Student: The target is a YlbF family regulator from Erysipelotrichales.

Target sequence: MELNELLDNLIKEIKCDQRYIDYLEAEKKLYIPENKSLLKTYQSKLDEYEELKKYEQYINNTDIKEEIKKLKKQISQNSDIIDYYQKYHCLNDFLEEITSVVFKDISEELNLSPYRL

Starting binder: MPFPGPSSIDYLRIRIAVIISGALIKAVKKSGDEKKKKKAKEYLDRQIKDLKEEAKEDPDLKKILESEIEILEEAKKKL

All structures and outcomes here are computed predictions, with nothing measured in an experiment.

What does F3H/G5P/I25N/K78L do to the binder?

Tutor: These loop and helix residues have no known partners, because the starting binder cannot be placed reliably on the target. The variant is less likely to bind, by the model. Its placement is also uncertain, so contacts offer no explanation.

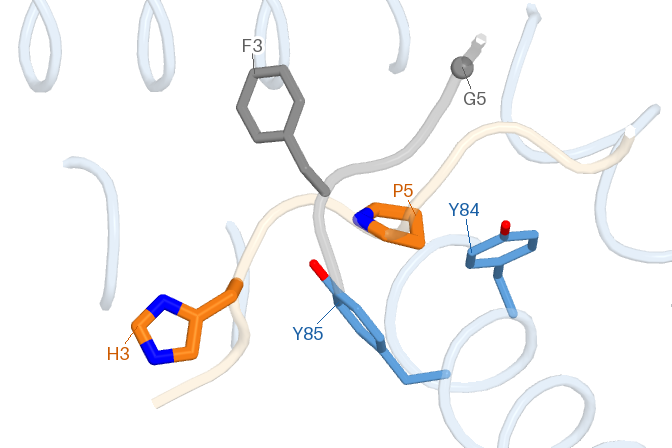
F3H and G5P near target Tyr84 and Tyr85, with old side chains gray, new ones orange and target residues blue. The close-ups each come from a single predicted structure, whose polar contacts are dashed; some don't hold up in repeat predictions, and the text doesn't count them.

Student: And S8E/R15E/I20E/K78L, from the same start?

Tutor: It is disfavored by the calculation. The added glutamates make the binder more negative, but without a dependable pose we cannot blame charge.

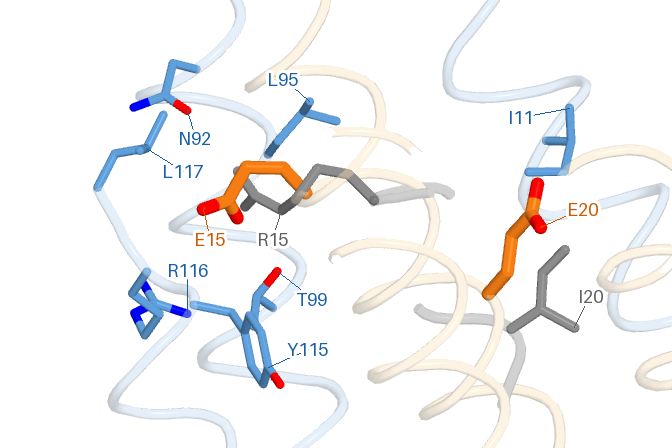
R15E and I20E with target residues including Ile11, Asn92 and Leu95.

Student: What about P2F/S8V/L12F/I71V, which puts in phenylalanines and valines?

Tutor: The prediction is essentially unchanged, and the pose stays unresolved. The starting binder remains the reference.

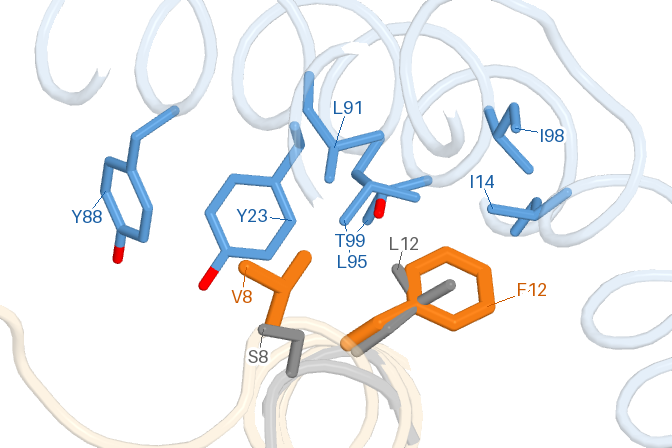
L12F and S8V with target residues including Tyr23, Tyr88 and Leu91.

Student: How does Y43L/I71L fare, in the second and third helices?

Tutor: It comes out behind in the prediction, again with no trustworthy contacts to interpret.

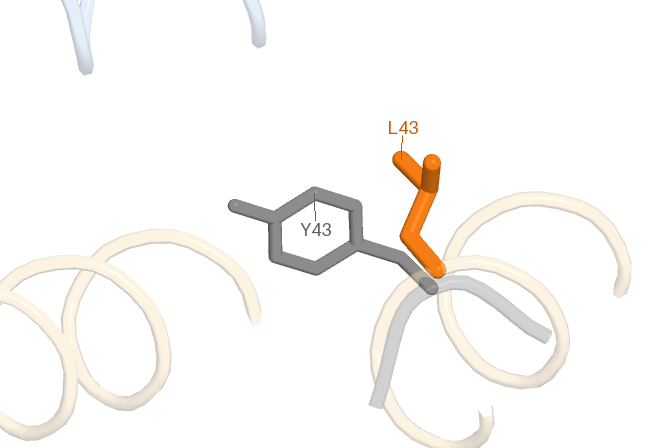
Y43L, with no target residue near enough to draw.

Student: F3P/K36V changes the opening loop and the second helix. What happens?

Tutor: The calculation favors it, and it becomes the reference. A credible pose appears, with binder Pro3 against target Tyr88 and binder Val36 grazing target Leu3. Proline stiffens a loop and sits well on aromatic rings, which may help, though the substitutions are not tested separately.

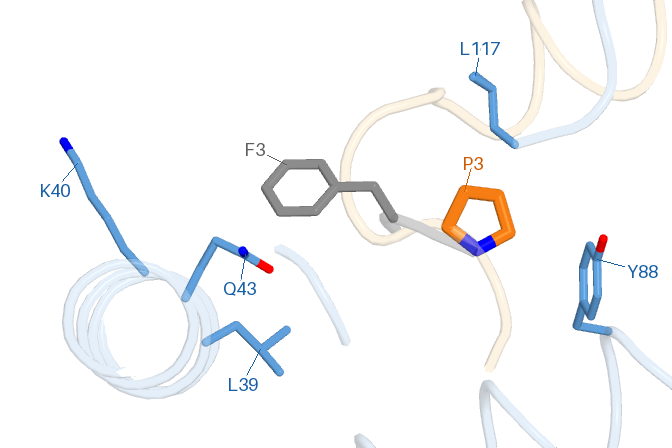
F3P with target residues including Leu39, Lys40 and Tyr88.

Student: Next is L12M/I19S/L24A/A75F. What do those residues touch?

Tutor: Binder Leu12 meets target Tyr20, Ile19 meets target Leu10 and Ile98, and Leu24 meets target Leu3 and Leu7. Binder Ala75 brushes target Leu110. The variant is much less likely to bind, by the model, and loses its defined pose. A small polar serine in Ile19's hydrophobic site is one plausible cause.

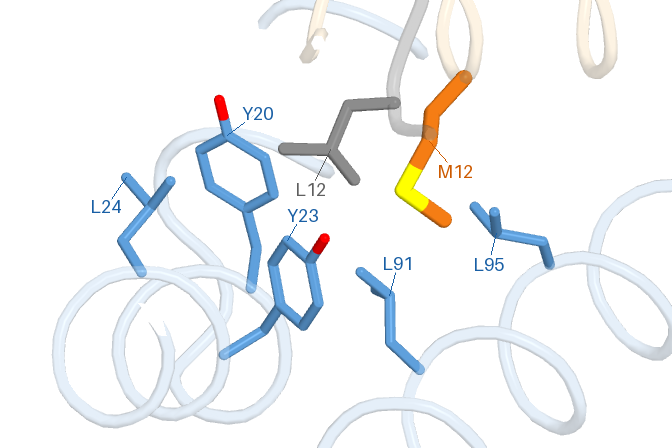
L12M with target residues including Tyr20, Tyr23 and Leu91.

Student: And P2V/A27L/K29V/K78E?

Tutor: Binder Pro2 rests on target Tyr85, while Ala27 skims target Leu3 and Lys29 skims the target loop around Ile106. Binder Lys78 forms a salt bridge with target Glu108. This variant falls far behind in the prediction and cannot be placed with confidence. Glutamate could turn that attraction into repulsion, but any of the substitutions might contribute.

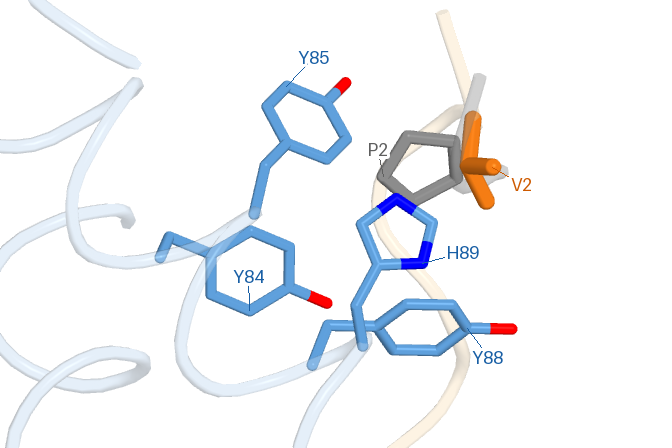
P2V with target residues including Tyr84, Tyr85 and Tyr88.

Student: What of L12F/A23E/K26Y/K29I?

Tutor: Besides the Leu12 and Lys29 contacts, binder Ala23 lies lightly against target Leu7 and Val102, and binder Lys26 hydrogen-bonds to the backbone of target Val101 and Val102. The calculation strongly disfavors the variant, and no clear pose survives. Glutamate may be unwelcome among those nonpolar side chains, and tyrosine probably cannot reproduce the lysine's bonds.

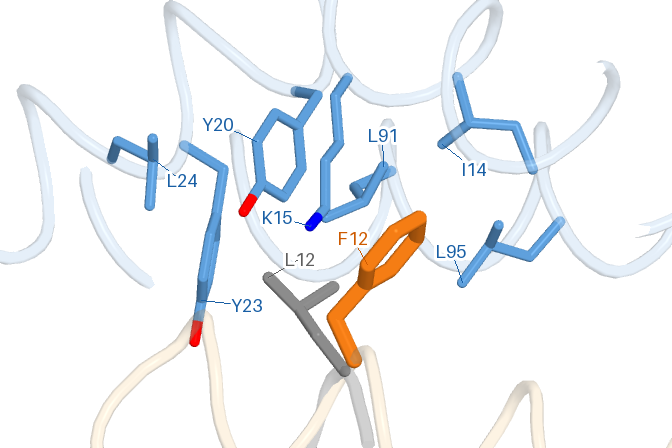
L12F with target residues including Ile14, Tyr20 and Tyr23.

Student: How about P2Y/A27R/R46P/K78A?

Tutor: Binder Pro2, Ala27 and Lys78 have the partners just described, and Arg46 just reaches target Asn4. By the model, binding becomes far less likely, with the pose uncertain. Proline within the second helix could disrupt the fold, and arginine may crowd the space Ala27 occupied.

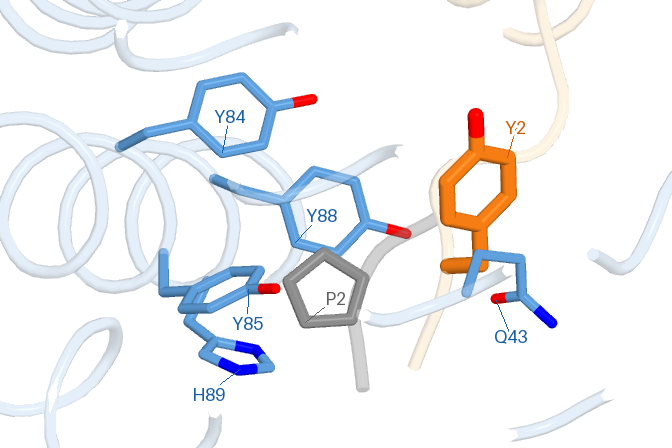
P2Y, overlaid on the reference pose, with target residues including Tyr85 and Tyr88.

Student: What happens with R15N/I16V/L24I/K78Q?

Tutor: Binder Arg15 hydrogen-bonds to target Asn92 and Thr99 and pairs with target Glu96. Binder Ile16 grazes target Ile11 and Lys15, while Leu24 and Lys78 sit as before. The variant comes out far behind in the prediction, without a reliable pose. Asparagine is short and neutral, so losing the link to Glu96 is a reasonable suspect.

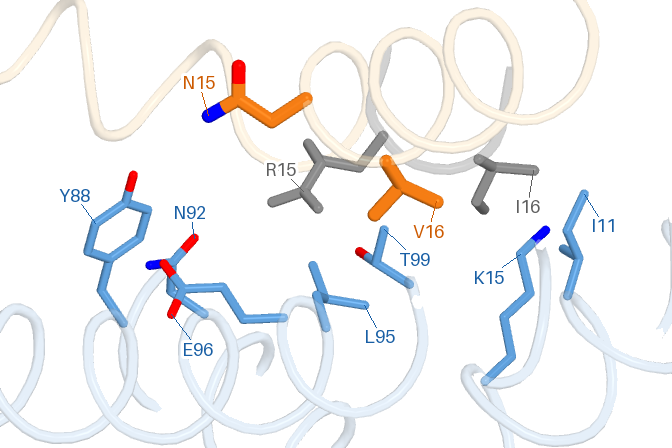
R15N and I16V with target residues including Ile11, Asn92 and Glu96.

Student: And S7D/K39E/E74P/K78L?

Tutor: Binder Ser7 brushes target Glu27 and Tyr31, and Lys39 brushes target Glu2. Binder Glu74 and Lys78 both lie against target Leu110, with Lys78 also bridging to Glu108. The variant is strongly favored by the calculation and becomes the reference.

Binder Pro74 now meets target Pro114, Leu78 stays on target Leu110, and Ile14 and Val18 gain target Leu117. Binder Asp7 and Glu39 touch only lightly. Nonpolar residues may suit the target's terminal loop, although no single substitution can be credited. Evidently the Lys78 salt bridge is dispensable here.

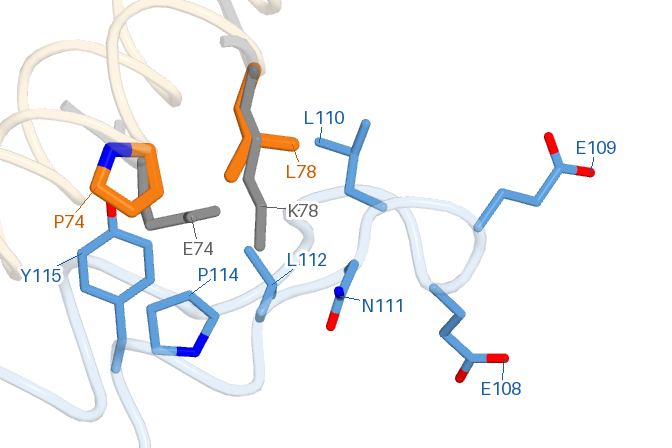
K78L and E74P with target residues including Glu108, Leu110 and Pro114.

Student: What does A27L/Y43A do?

Tutor: Binder Ala27 is just within reach of target Leu3, and Tyr43 lies across target Asn4 and Leu7. The model makes this variant much less likely to bind. The pose shifts, Ala43 has no lasting contact, and Leu27 only skims target Leu7. Losing the ring may remove an anchor, or the larger residue at 27 may push the binder aside.

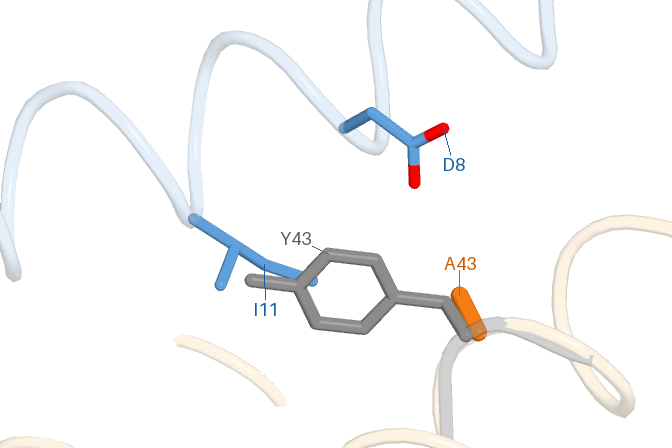
Y43A with target Asp8 and Ile11.

Student: Then L12I/R15K/L24A/S67K?

Tutor: Binder Leu12 contacts target Tyr20 and Tyr23, Arg15 has its polar network around target Glu96, and Leu24 covers target Leu3 and Leu7. Binder Ser67 has no steady partner. This variant comes out ahead in the prediction and is the new reference.

Binder Ile12 nestles among target Tyr23, Tyr88, Leu91 and Leu95. Lys15 keeps the bond to target Asn92 and the Glu96 salt bridge, Ala24 merely brushes target Leu7, and Lys67 stays clear. Isoleucine's branched shape may fit that pocket better. L24A also appeared in a disfavored variant, so its own effect is unclear.

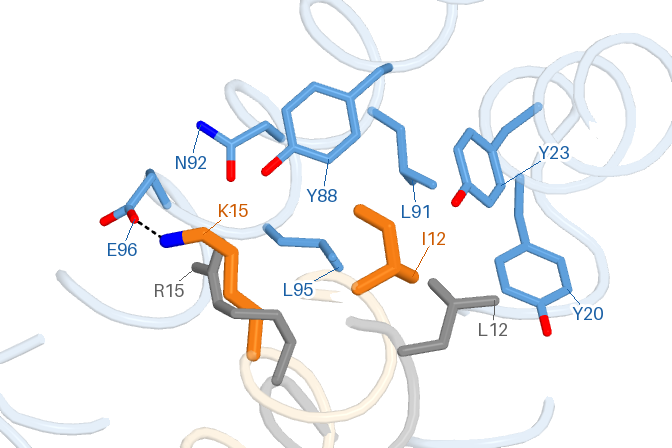
R15K and L12I with target residues including Tyr23, Tyr88, Asn92 and Glu96.

Student: What about P3F/Y11M/I25V/Y43H?

Tutor: Binder Pro3 now rests on target Tyr85, Tyr11 grazes target Tyr88, and Ile25 contacts target Ile106. Binder Tyr43 covers target Asn4 and Leu7 and hydrogen-bonds to Asp8. The calculation disfavors the variant.

Binder His43 preserves that bond and Met11 touches only lightly, but Phe3 moves to target Tyr42 and Ile75, and Val25 to target Leu110. Binder Pro6, Val18 and Pro74 each lose a contact, suggesting poorer seating along the interface.

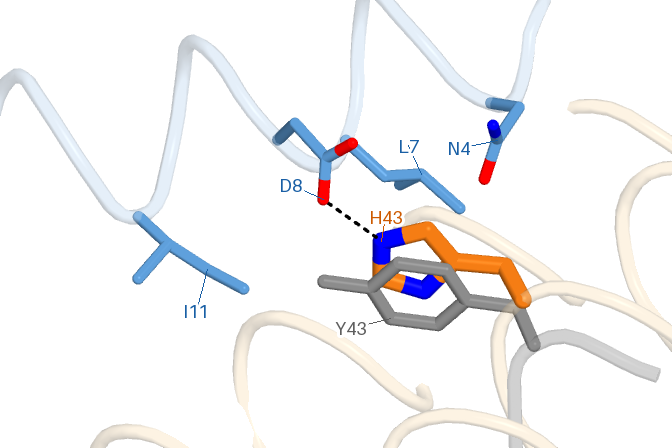
Y43H with target Asn4, Leu7, Asp8 and Ile11.

Student: And S8P/A75L?

Tutor: Binder Ser8 has no stable partner, while the backbone of Ala75 hydrogen-bonds to target Tyr115. The prediction puts this variant far behind. Binder Pro8 gains target Tyr31, but Leu75 loses touch with the target, and Pro3, Pro6 and Val18 lose contacts too. Leucine may be too bulky for the close approach to Tyr115, or proline may reshape the loop.

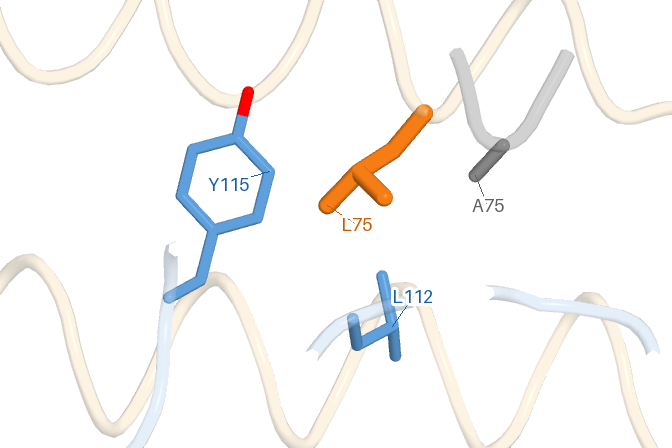
A75L with target Leu112 and Tyr115.

Student: How does G22A/A23G/A40Y/P74E turn out?

Tutor: Binder Gly22 and Ala23 sit lightly against the patch around target Val102, Ala40 skims target Leu3, and Pro74 meets target Pro114. The variant is far less likely to bind, by the model.

Binder Ala22 gains packing with target Phe103, and Tyr40 with target Leu3, Asn4 and Leu7. However, Glu74 gives up Pro114 and Gly23 retains only a slight touch on Leu7. Those losses, or glycine loosening the helix, may outweigh the new contacts.

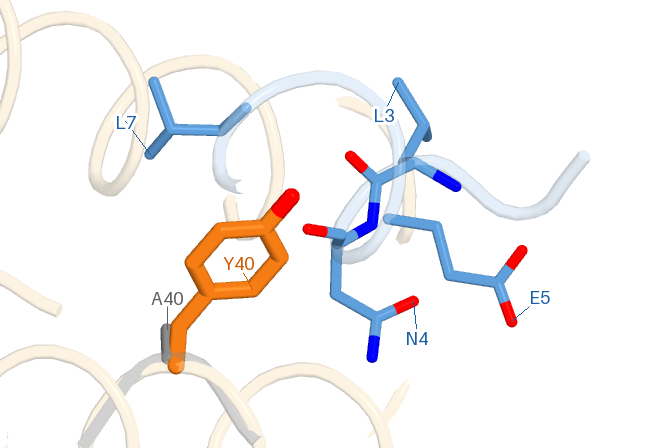
A40Y with target Leu3, Asn4, Glu5 and Leu7.

Student: Which design is best overall?

Tutor: The one combining F3P/K36V, S7D/K39E/E74P/K78L and L12I/R15K/L24A/S67K. It has a confidently modelled interface and is predicted to be far more likely to bind than the start.

Final binder: MPPPGPDSIDYIRIKIAVIISGAAIKAVKKSGDEKVKKEAKEYLDRQIKDLKEEAKEDPDLKKILEKEIEILEPAKKLL

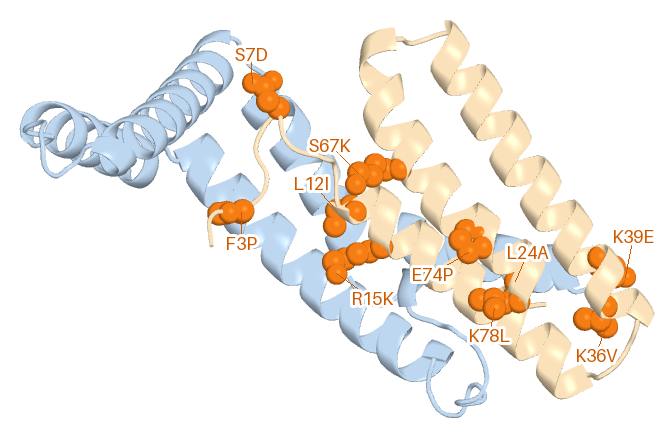
The final complex, with the target pale blue, the binder pale orange and side chains that differ from the start as orange spheres.

Student: So what does this target want from a binder?

Tutor: The predictions favor a hydrophobic face on the first helix. Binder Ile12 fills the pocket by target Tyr23 and Tyr88, while Ile16, Ile19 and Ile20 cover target Leu10, Ile11, Ile14, Leu95 and Ile98. Binder Ile14, Val18 and Ile25 meet target Leu117, Phe103 and Ile106.

Around that core, they favor long positive side chains at binder 15, for target Glu96, and at 26, for the backbone near target Val102. Binder Tyr43 supplies a ring and a hydrogen bond by target Leu7 and Asp8. Prolines at binder 3, 6 and 74 suit target Tyr85, Tyr31 and Pro114.

The calculations disfavor variants with bulk at binder 27 or 75, a polar residue at 19, or no positive charge at 15. Since those substitutions always came with others, treat them as things to be wary of rather than proven causes.